# Design review: a nanobody against a plant prolyl isomerase

The target was a peptidyl-prolyl cis-trans isomerase from a flowering plant. Its binding site comprised a largely hydrophobic pocket, a basic loop bearing a tryptophan, and a polar helix.

Target sequence: MSSRDQVKASHILIKHQGSRRKASWKDPEGKVIMTTTREAAAEQLKSIREDILSGKANFEDVATRVSDCSSAKRGGDLGPFGRGQMQKPFEEATYALKVGDISEIVDTDSGVHIIKRTA

Starting nanobody: QWQLVESGGGLVQAGGSLRLSCTASGFTFSIDAYGWYRQTAGNEREWVAAIYDNGYANYADSVKGRFTISRDNAKNTVYLQMNSLKPEDTAVYYCAALSDLLPSRSGDGGYWGQGTPVTVSS

The two are predicted to dock like this:
Amino acid sequence: MSSRDQVKASHILIKHQGSRRKASWKDPEGKVIMTTTREAAAEQLKSIREDILSGKANFEDVATRVSDCSSAKRGGDLGPFGRGQMQKPFEEATYALKVGDISEIVDTDSGVHIIKRTA
Amino acid sequence: QWQLVESGGGLVQAGGSLRLSCTASGFTFSIDAYGWYRQTAGNEREWVAAIYDNGYANYADSVKGRFTISRDNAKNTVYLQMNSLKPEDTAVYYCAALSDLLPSRSGDGGYWGQGTPVTVSS
Repeated sequence: MSSRDQVKASHILIKHQGSRRKASWKDPEGKVIMTTTREAAAEQLKSIREDILSGKANFEDVATRVSDCSSAKRGGDLGPFGRGQMQKPFEEATYALKVGDISEIVDTDSGVHIIKRTA
Repeated sequence: QWQLVESGGGLVQAGGSLRLSCTASGFTFSIDAYGWYRQTAGNEREWVAAIYDNGYANYADSVKGRFTISRDNAKNTVYLQMNSLKPEDTAVYYCAALSDLLPSRSGDGGYWGQGTPVTVSS
């Protein structure tokens, strides 16, 4: 809502058997999601994060292939948002990042994320 | 702010057809899926159908083969074609936008329109 304290971010979401909605654009029946533990999803995302930080992978390319969020079709880009708009752990992690930084693993009701702050 | 506007409800005889529409606007980012739910007096809302960005659709068993969900991305509109209607399909039908990022208003992250009534007479 408020534009004065907005941030911009991209993210990669991996859903798992604990996610509040166990389906996505790439797994509409949830076959993979329902058999993925939270721990396995977090391990996968940690490996992805390491590859991105080391320059072995590009964040947006990985998001396009891997993310369970529909923002995958935009390389994970969420555009601008403000406080009070997103799930609280996601908001807090994003606002704590410096522009250009990529978060540690962030847990929400939807799954596990890494977040790249872009503004 | 965001809006979901349903239309197309009404009164129809058993065996007839209706097409519901839902137009979405004002969301600041992509919605993961759109769905249709329905509610009768004294009962909780019941999931009917969902459609994802890739066009994949899924249906409740009670409507499979009779209802078809579709979307027109250019118009940001979701449709529910309801054929072979039965009196038990009588309900208020709600469009829902399902997001992985927004705070949950329901257990699955859905945001709801105001509903459109459908009455199927015998």

All structures and all gains, losses and ties here were computed, not measured. Numbering is sequential along each chain, not an antibody scheme. Each step mutated the parent, the best design up to that point.

## CDR3 and the pocket

Step 1 combined D100T and G107Y. Binder D100 had formed salt bridges with target K15 and R21, while G107 grazed target R20. With these mutations, predicted affinity fell steeply. No reliable pose emerged; losing the carboxylate between two basic residues was a plausible cause, though the added tyrosine could have contributed.

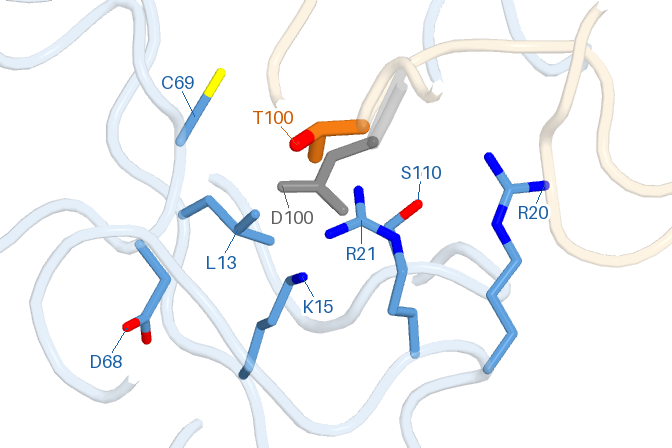
D100T near target K15, R20 and R21, with the old side chain gray, the new one orange and target residues blue. Throughout, dashed lines are the polar contacts of just the one model drawn; a bond that most other predictions lack is treated as absent in the text.

Step 2 tried S99Q, L101Y and G107W. Binder L101 had nestled among target H11, L78, M86 and F90, and S99 had a backbone hydrogen bond to target R20. Applied to the parent, these mutations yielded a much looser predicted binder. It could not be placed confidently, perhaps because tyrosine was too large for the pocket.

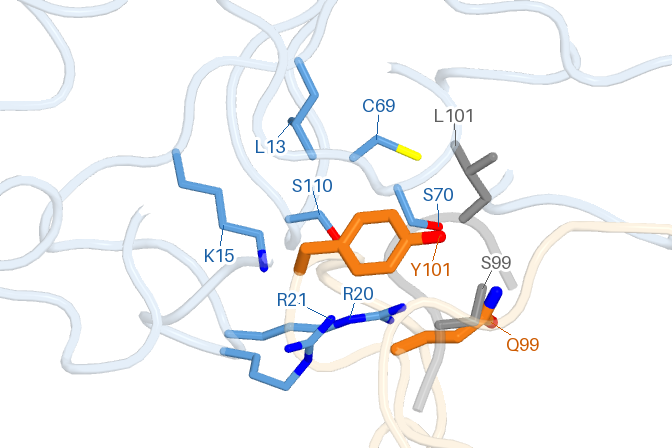
L101Y and S99Q laid onto the parent's pose, near target L13, R20 and C69.

## CDR2, CDR3 and the target's loops

Step 3 introduced Y52E, L98I and S106T. Binder Y52 had rested against target S24 and W25, and L98 against target R21; S106 had no lasting contact. Put simply, the binder was predicted to stick more tightly, and it became the parent. E52 kept the tyrosine's partners and added a salt bridge to target R21, while I98 kept its contact and T106 stayed free. Binder D53, N54 and S104 also gained packing. The new charge pair was a likely contributor, although it was not isolated.

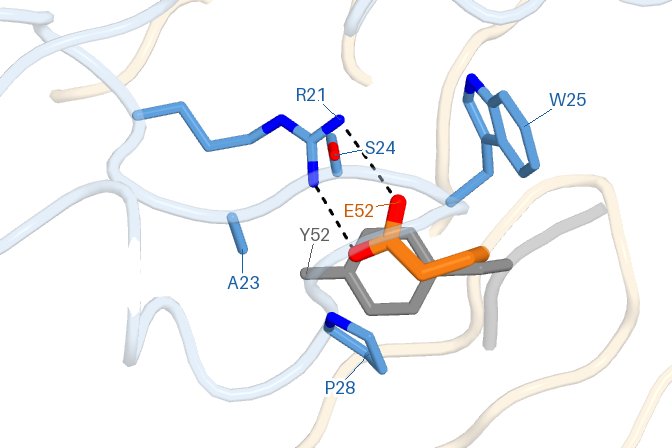
Y52E beside target R21, S24 and W25.

Step 4 made A33L, E52R and P103Q. Binder A33 had brushed target R21, E52's salt-bridge partner, and P103 had leaned on target M86. Once the binder took these on, its modelled engagement was severely impaired. L33 and R52 held no steady contacts, and binder D32 and N54 lost hydrogen bonds, although Q103 bonded backbone to backbone with target Q85. Arginine was probably repelled by target R21.

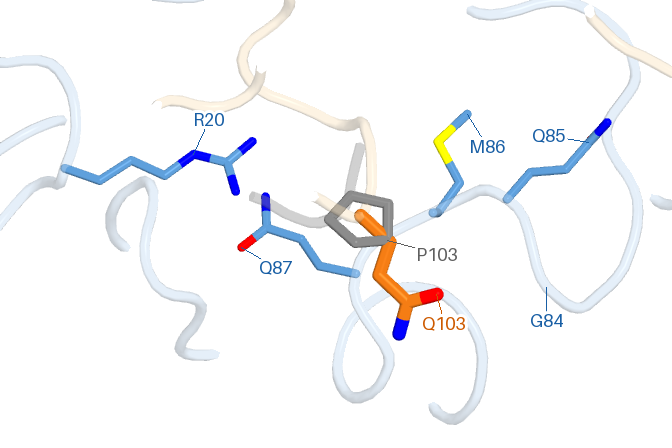
P103Q beside target Q85, M86 and Q87.

Step 5 brought N58R, S104D and D108G. Binder N58 had hydrogen-bonded to the backbone of target P28, S104 had lain against target R20, and D108 had skimmed target R20 and R21. With these mutations, the binder was expected to bind about as before, and the parent stayed. R58 kept the bond and reached target E29, while D104 and G108 had less contact, so small effects may have cancelled.

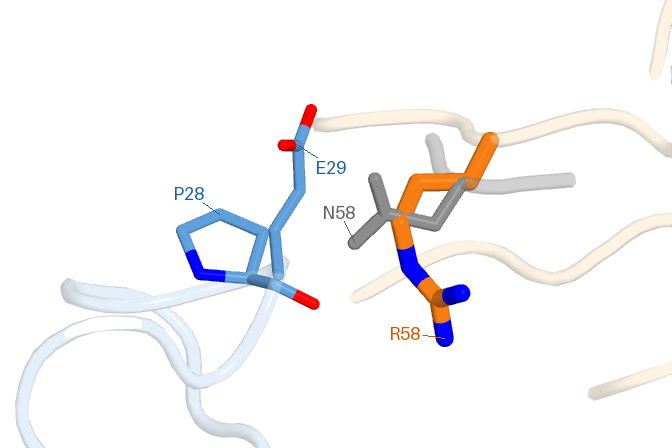
N58R beside target P28 and E29.

## The polar helix and the pocket

Step 6 paired D32S with P103N. Binder D32 had hydrogen-bonded to the side chain and backbone of target S70, and P103 had touched target M86. After this pair, computed affinity decreased. S32 made only glancing contact, and N103 traded the packing for a backbone bond to target Q85. Either serine's shorter reach or the loss of proline's rigidity could have been responsible.

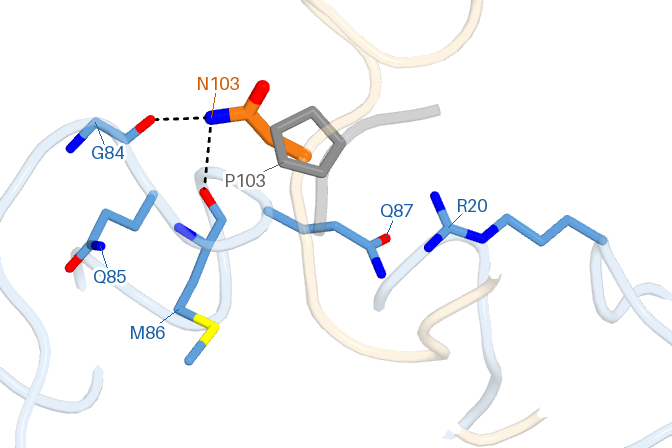
P103N near target Q85 and M86.

Step 7 combined S30D, E52Y and D100E. Binder S30 had scarcely reached target R74, while E52 and D100 shared target R21. These mutations yielded a looser binder in the prediction. Yet D30 gained a salt bridge to target R74, E100 kept the aspartate's bridges, and Y52 hydrogen-bonded to target R21. Losing the charge at binder position 52, or crowding by the longer E100, may have outweighed the gain.

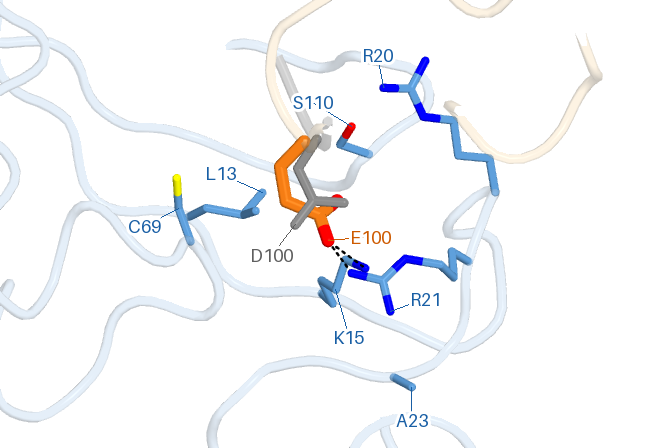
D100E among target L13, K15, R21 and C69.

Step 8 tried Y56F and L101Y. Binder Y56 had covered target P28, and L101 had occupied the pocket. In short, the binder was predicted to stick far less tightly. No dependable pose was found, as in step 2, casting suspicion on the shared L101Y.

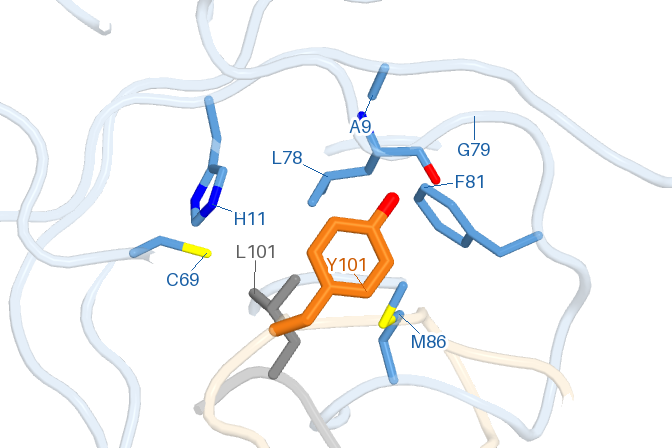
L101Y laid onto the parent's pose, near target H11, L78 and M86.

Step 9 made E52Y, D53E and N54Y. Binder E52 had paired with target R21, D53 with target K73, and N54 had bonded to the backbone of target W25. When the binder took these on, its predicted engagement was impaired. Y52 lost steady contact, E53 switched its salt bridge to target R74, and Y54 met target K73. Contacts with target P28 also vanished, suggesting that CDR2 had slid toward the helix.

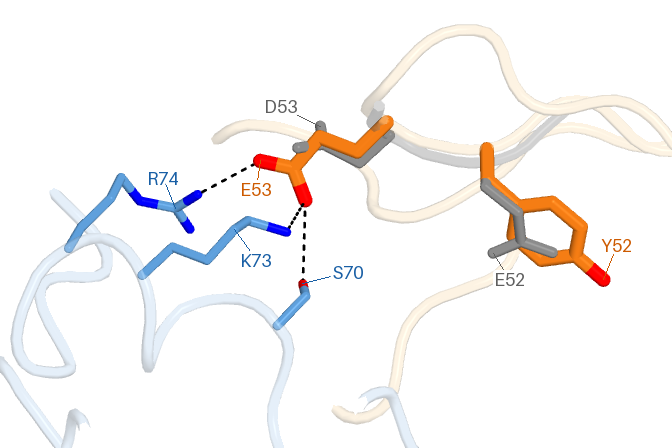
D53E and E52Y near target S70, K73 and R74, with the parent laid onto the new pose.

## The base of CDR3

Step 10 paired D108G with G110A. Binder D108 had lightly touched target R20 and R21, and G110 had no stable contact. With these mutations, the binder was predicted to bind far more avidly, and it became the parent. Neither new residue made substantial contact, but binder D100 gained a backbone hydrogen bond to target R20, and S104 exchanged packing for hydrogen bonds to target R20 and D109. The benefit was probably indirect, through loop shape. D108G had also appeared in the neutral step 5, so neither mutation could take sole credit.

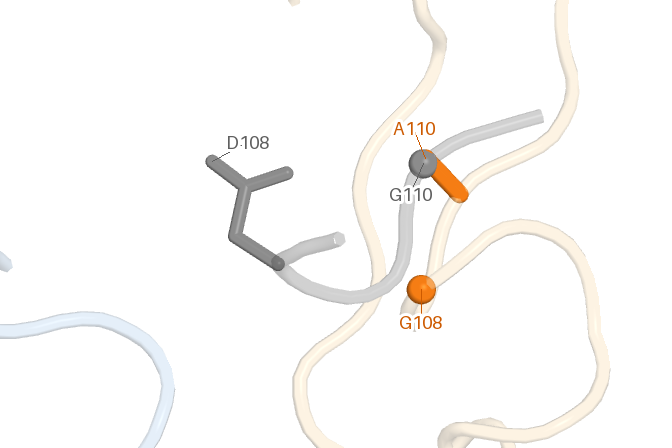
D108G and G110A, with the parent laid onto the new pose.

## The pocket and its surrounding loops

Step 11 introduced E52F and P103F, replacing the binder's partners for target R21 and M86, respectively. Following these mutations, predicted affinity dropped sharply. F52 lay against target A23, S24, W25 and P28, and F103 made a backbone bond to target Q85. The extra packing apparently could not replace the lost salt bridge, proline contact and binder S104 hydrogen bonds.

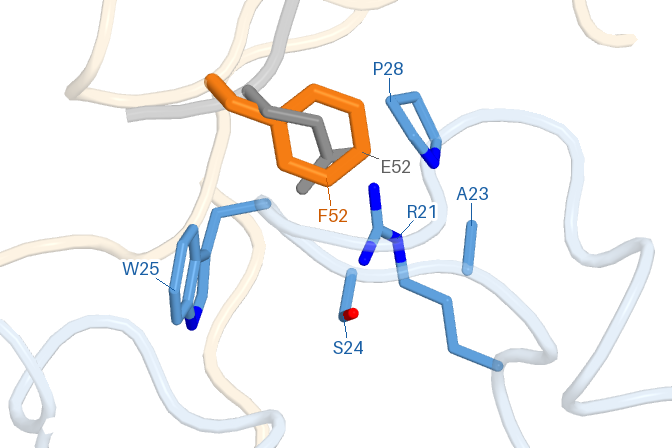
E52F near target R21, A23, S24, W25 and P28.

Step 12 combined Y56F, L102F and G109P. Binder Y56 had contacted target P28, and L102 had a backbone bond to target R20, which binder G109 grazed. Applied to the parent, the set yielded a much looser modelled binder. F56 kept its packing, F102 lost the bond, and P109 had no steady contact. The bulkier ring or the proline may have distorted CDR3.

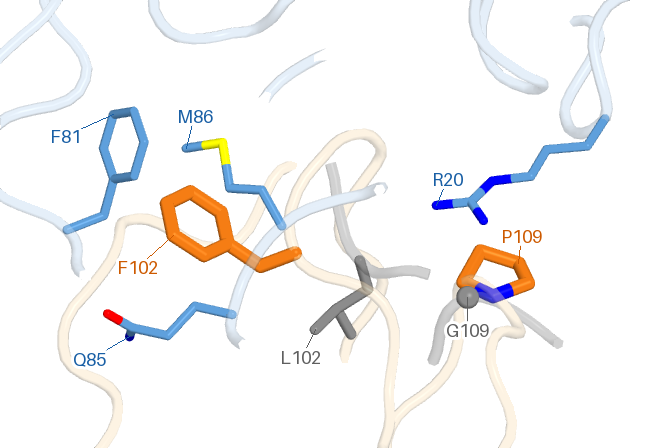
L102F and G109P, shown with target R20, Q85 and M86.

Step 13 tried L101W and S104Y. Binder L101 had filled the pocket, and S104 had bonded to target R20 and D109. Put simply, the binder was expected to stick far less tightly. Its placement was uncertain, and either large ring might have been hard to accommodate.

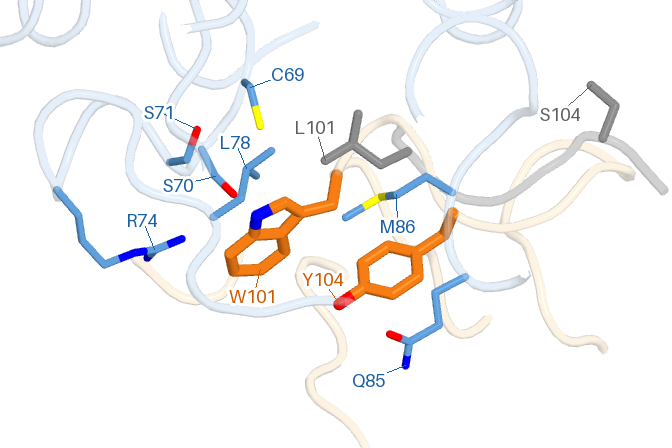
L101W and S104Y, shown with target S70, L78 and M86.

Step 14 made N54F, D100W and G109Y. Binder N54 had held target W25, D100 had bridged target K15 and R21, and G109 had brushed target R20. On taking these mutations, the binder's computed engagement was greatly impaired. No trustworthy pose remained; as in step 1, removing the aspartate was a likely factor.

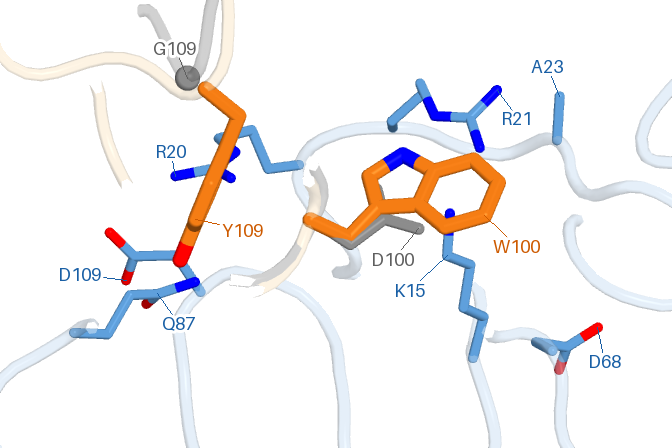
D100W and G109Y laid onto the parent's pose, near target K15, R20 and R21.

Step 15 brought D32I, D53Y and L101W. The binder's two aspartates had engaged target S70 and K73, and L101 the pocket. With these mutations, the binder was predicted to bind far less avidly. It found no convincing pose, plausibly because it both overfilled the pocket and gave up polar contacts with the helix.

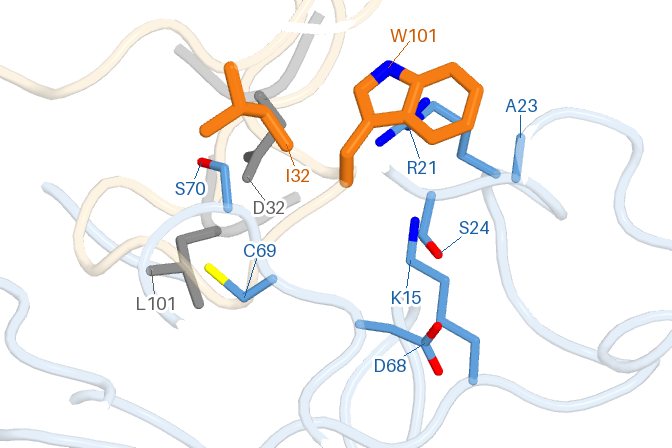
L101W and D32I laid onto the parent's pose, near target R21, C69 and S70.

Step 16 paired N54M with S104N. Binder N54 had hydrogen-bonded to target W25, and S104 to target R20 and D109. After this pair, expected affinity decreased greatly. M54 kept the packing but lost the bond, N104 retained both partners, and binder E52 left target S24. The missing bond may have mattered, but the contacts did not fully explain so large a drop.

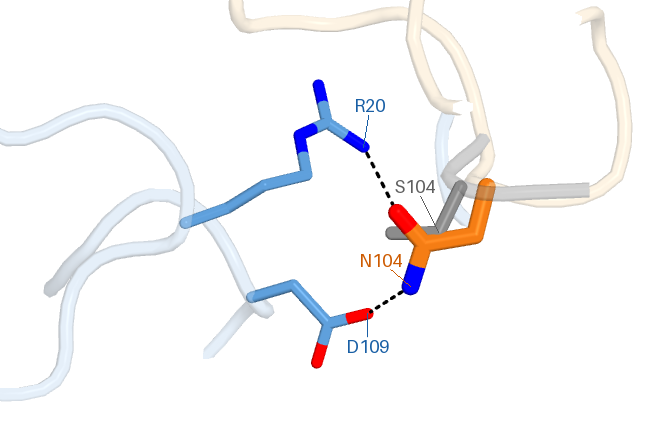
S104N beside target R20 and D109.

## The whole interface

The best design came from step 10 and carried Y52E, L98I, S106T, D108G and G110A. It was predicted to bind far better than the starting nanobody, with a confidently modelled interface.

Final nanobody: QWQLVESGGGLVQAGGSLRLSCTASGFTFSIDAYGWYRQTAGNEREWVAAIEDNGYANYADSVKGRFTISRDNAKNTVYLQMNSLKPEDTAVYYCAAISDLLPSRTGGGAYWGQGTPVTVSS

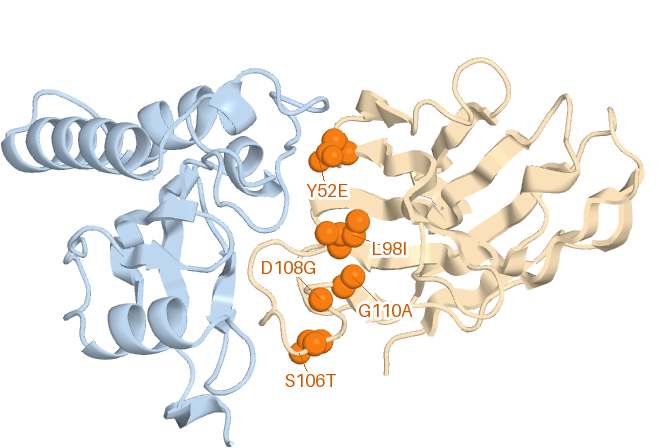
The final complex, with the target pale blue, the binder pale orange and side chains that differ from the start as orange spheres.

Mutations always came in groups, so single-position preferences remained inferences. The predictions favored a CDR3 with leucine at binder position 101 for the pocket, aspartate at 100 for target K15 and R21, proline at 103 against target M86, and serine at 104 for target R20 and D109. Small residues suited the loop's base at binder positions 108 to 110.

Elsewhere, they favored acidic side chains: binder E52 for target R21, and binder D32 and D53 for the helix, with binder N54 bonding to the backbone of target W25. They disfavored aromatic residues across binder positions 100 to 104, losing the negative charge at 52 or 100, and giving up polar bonds for hydrophobic bulk.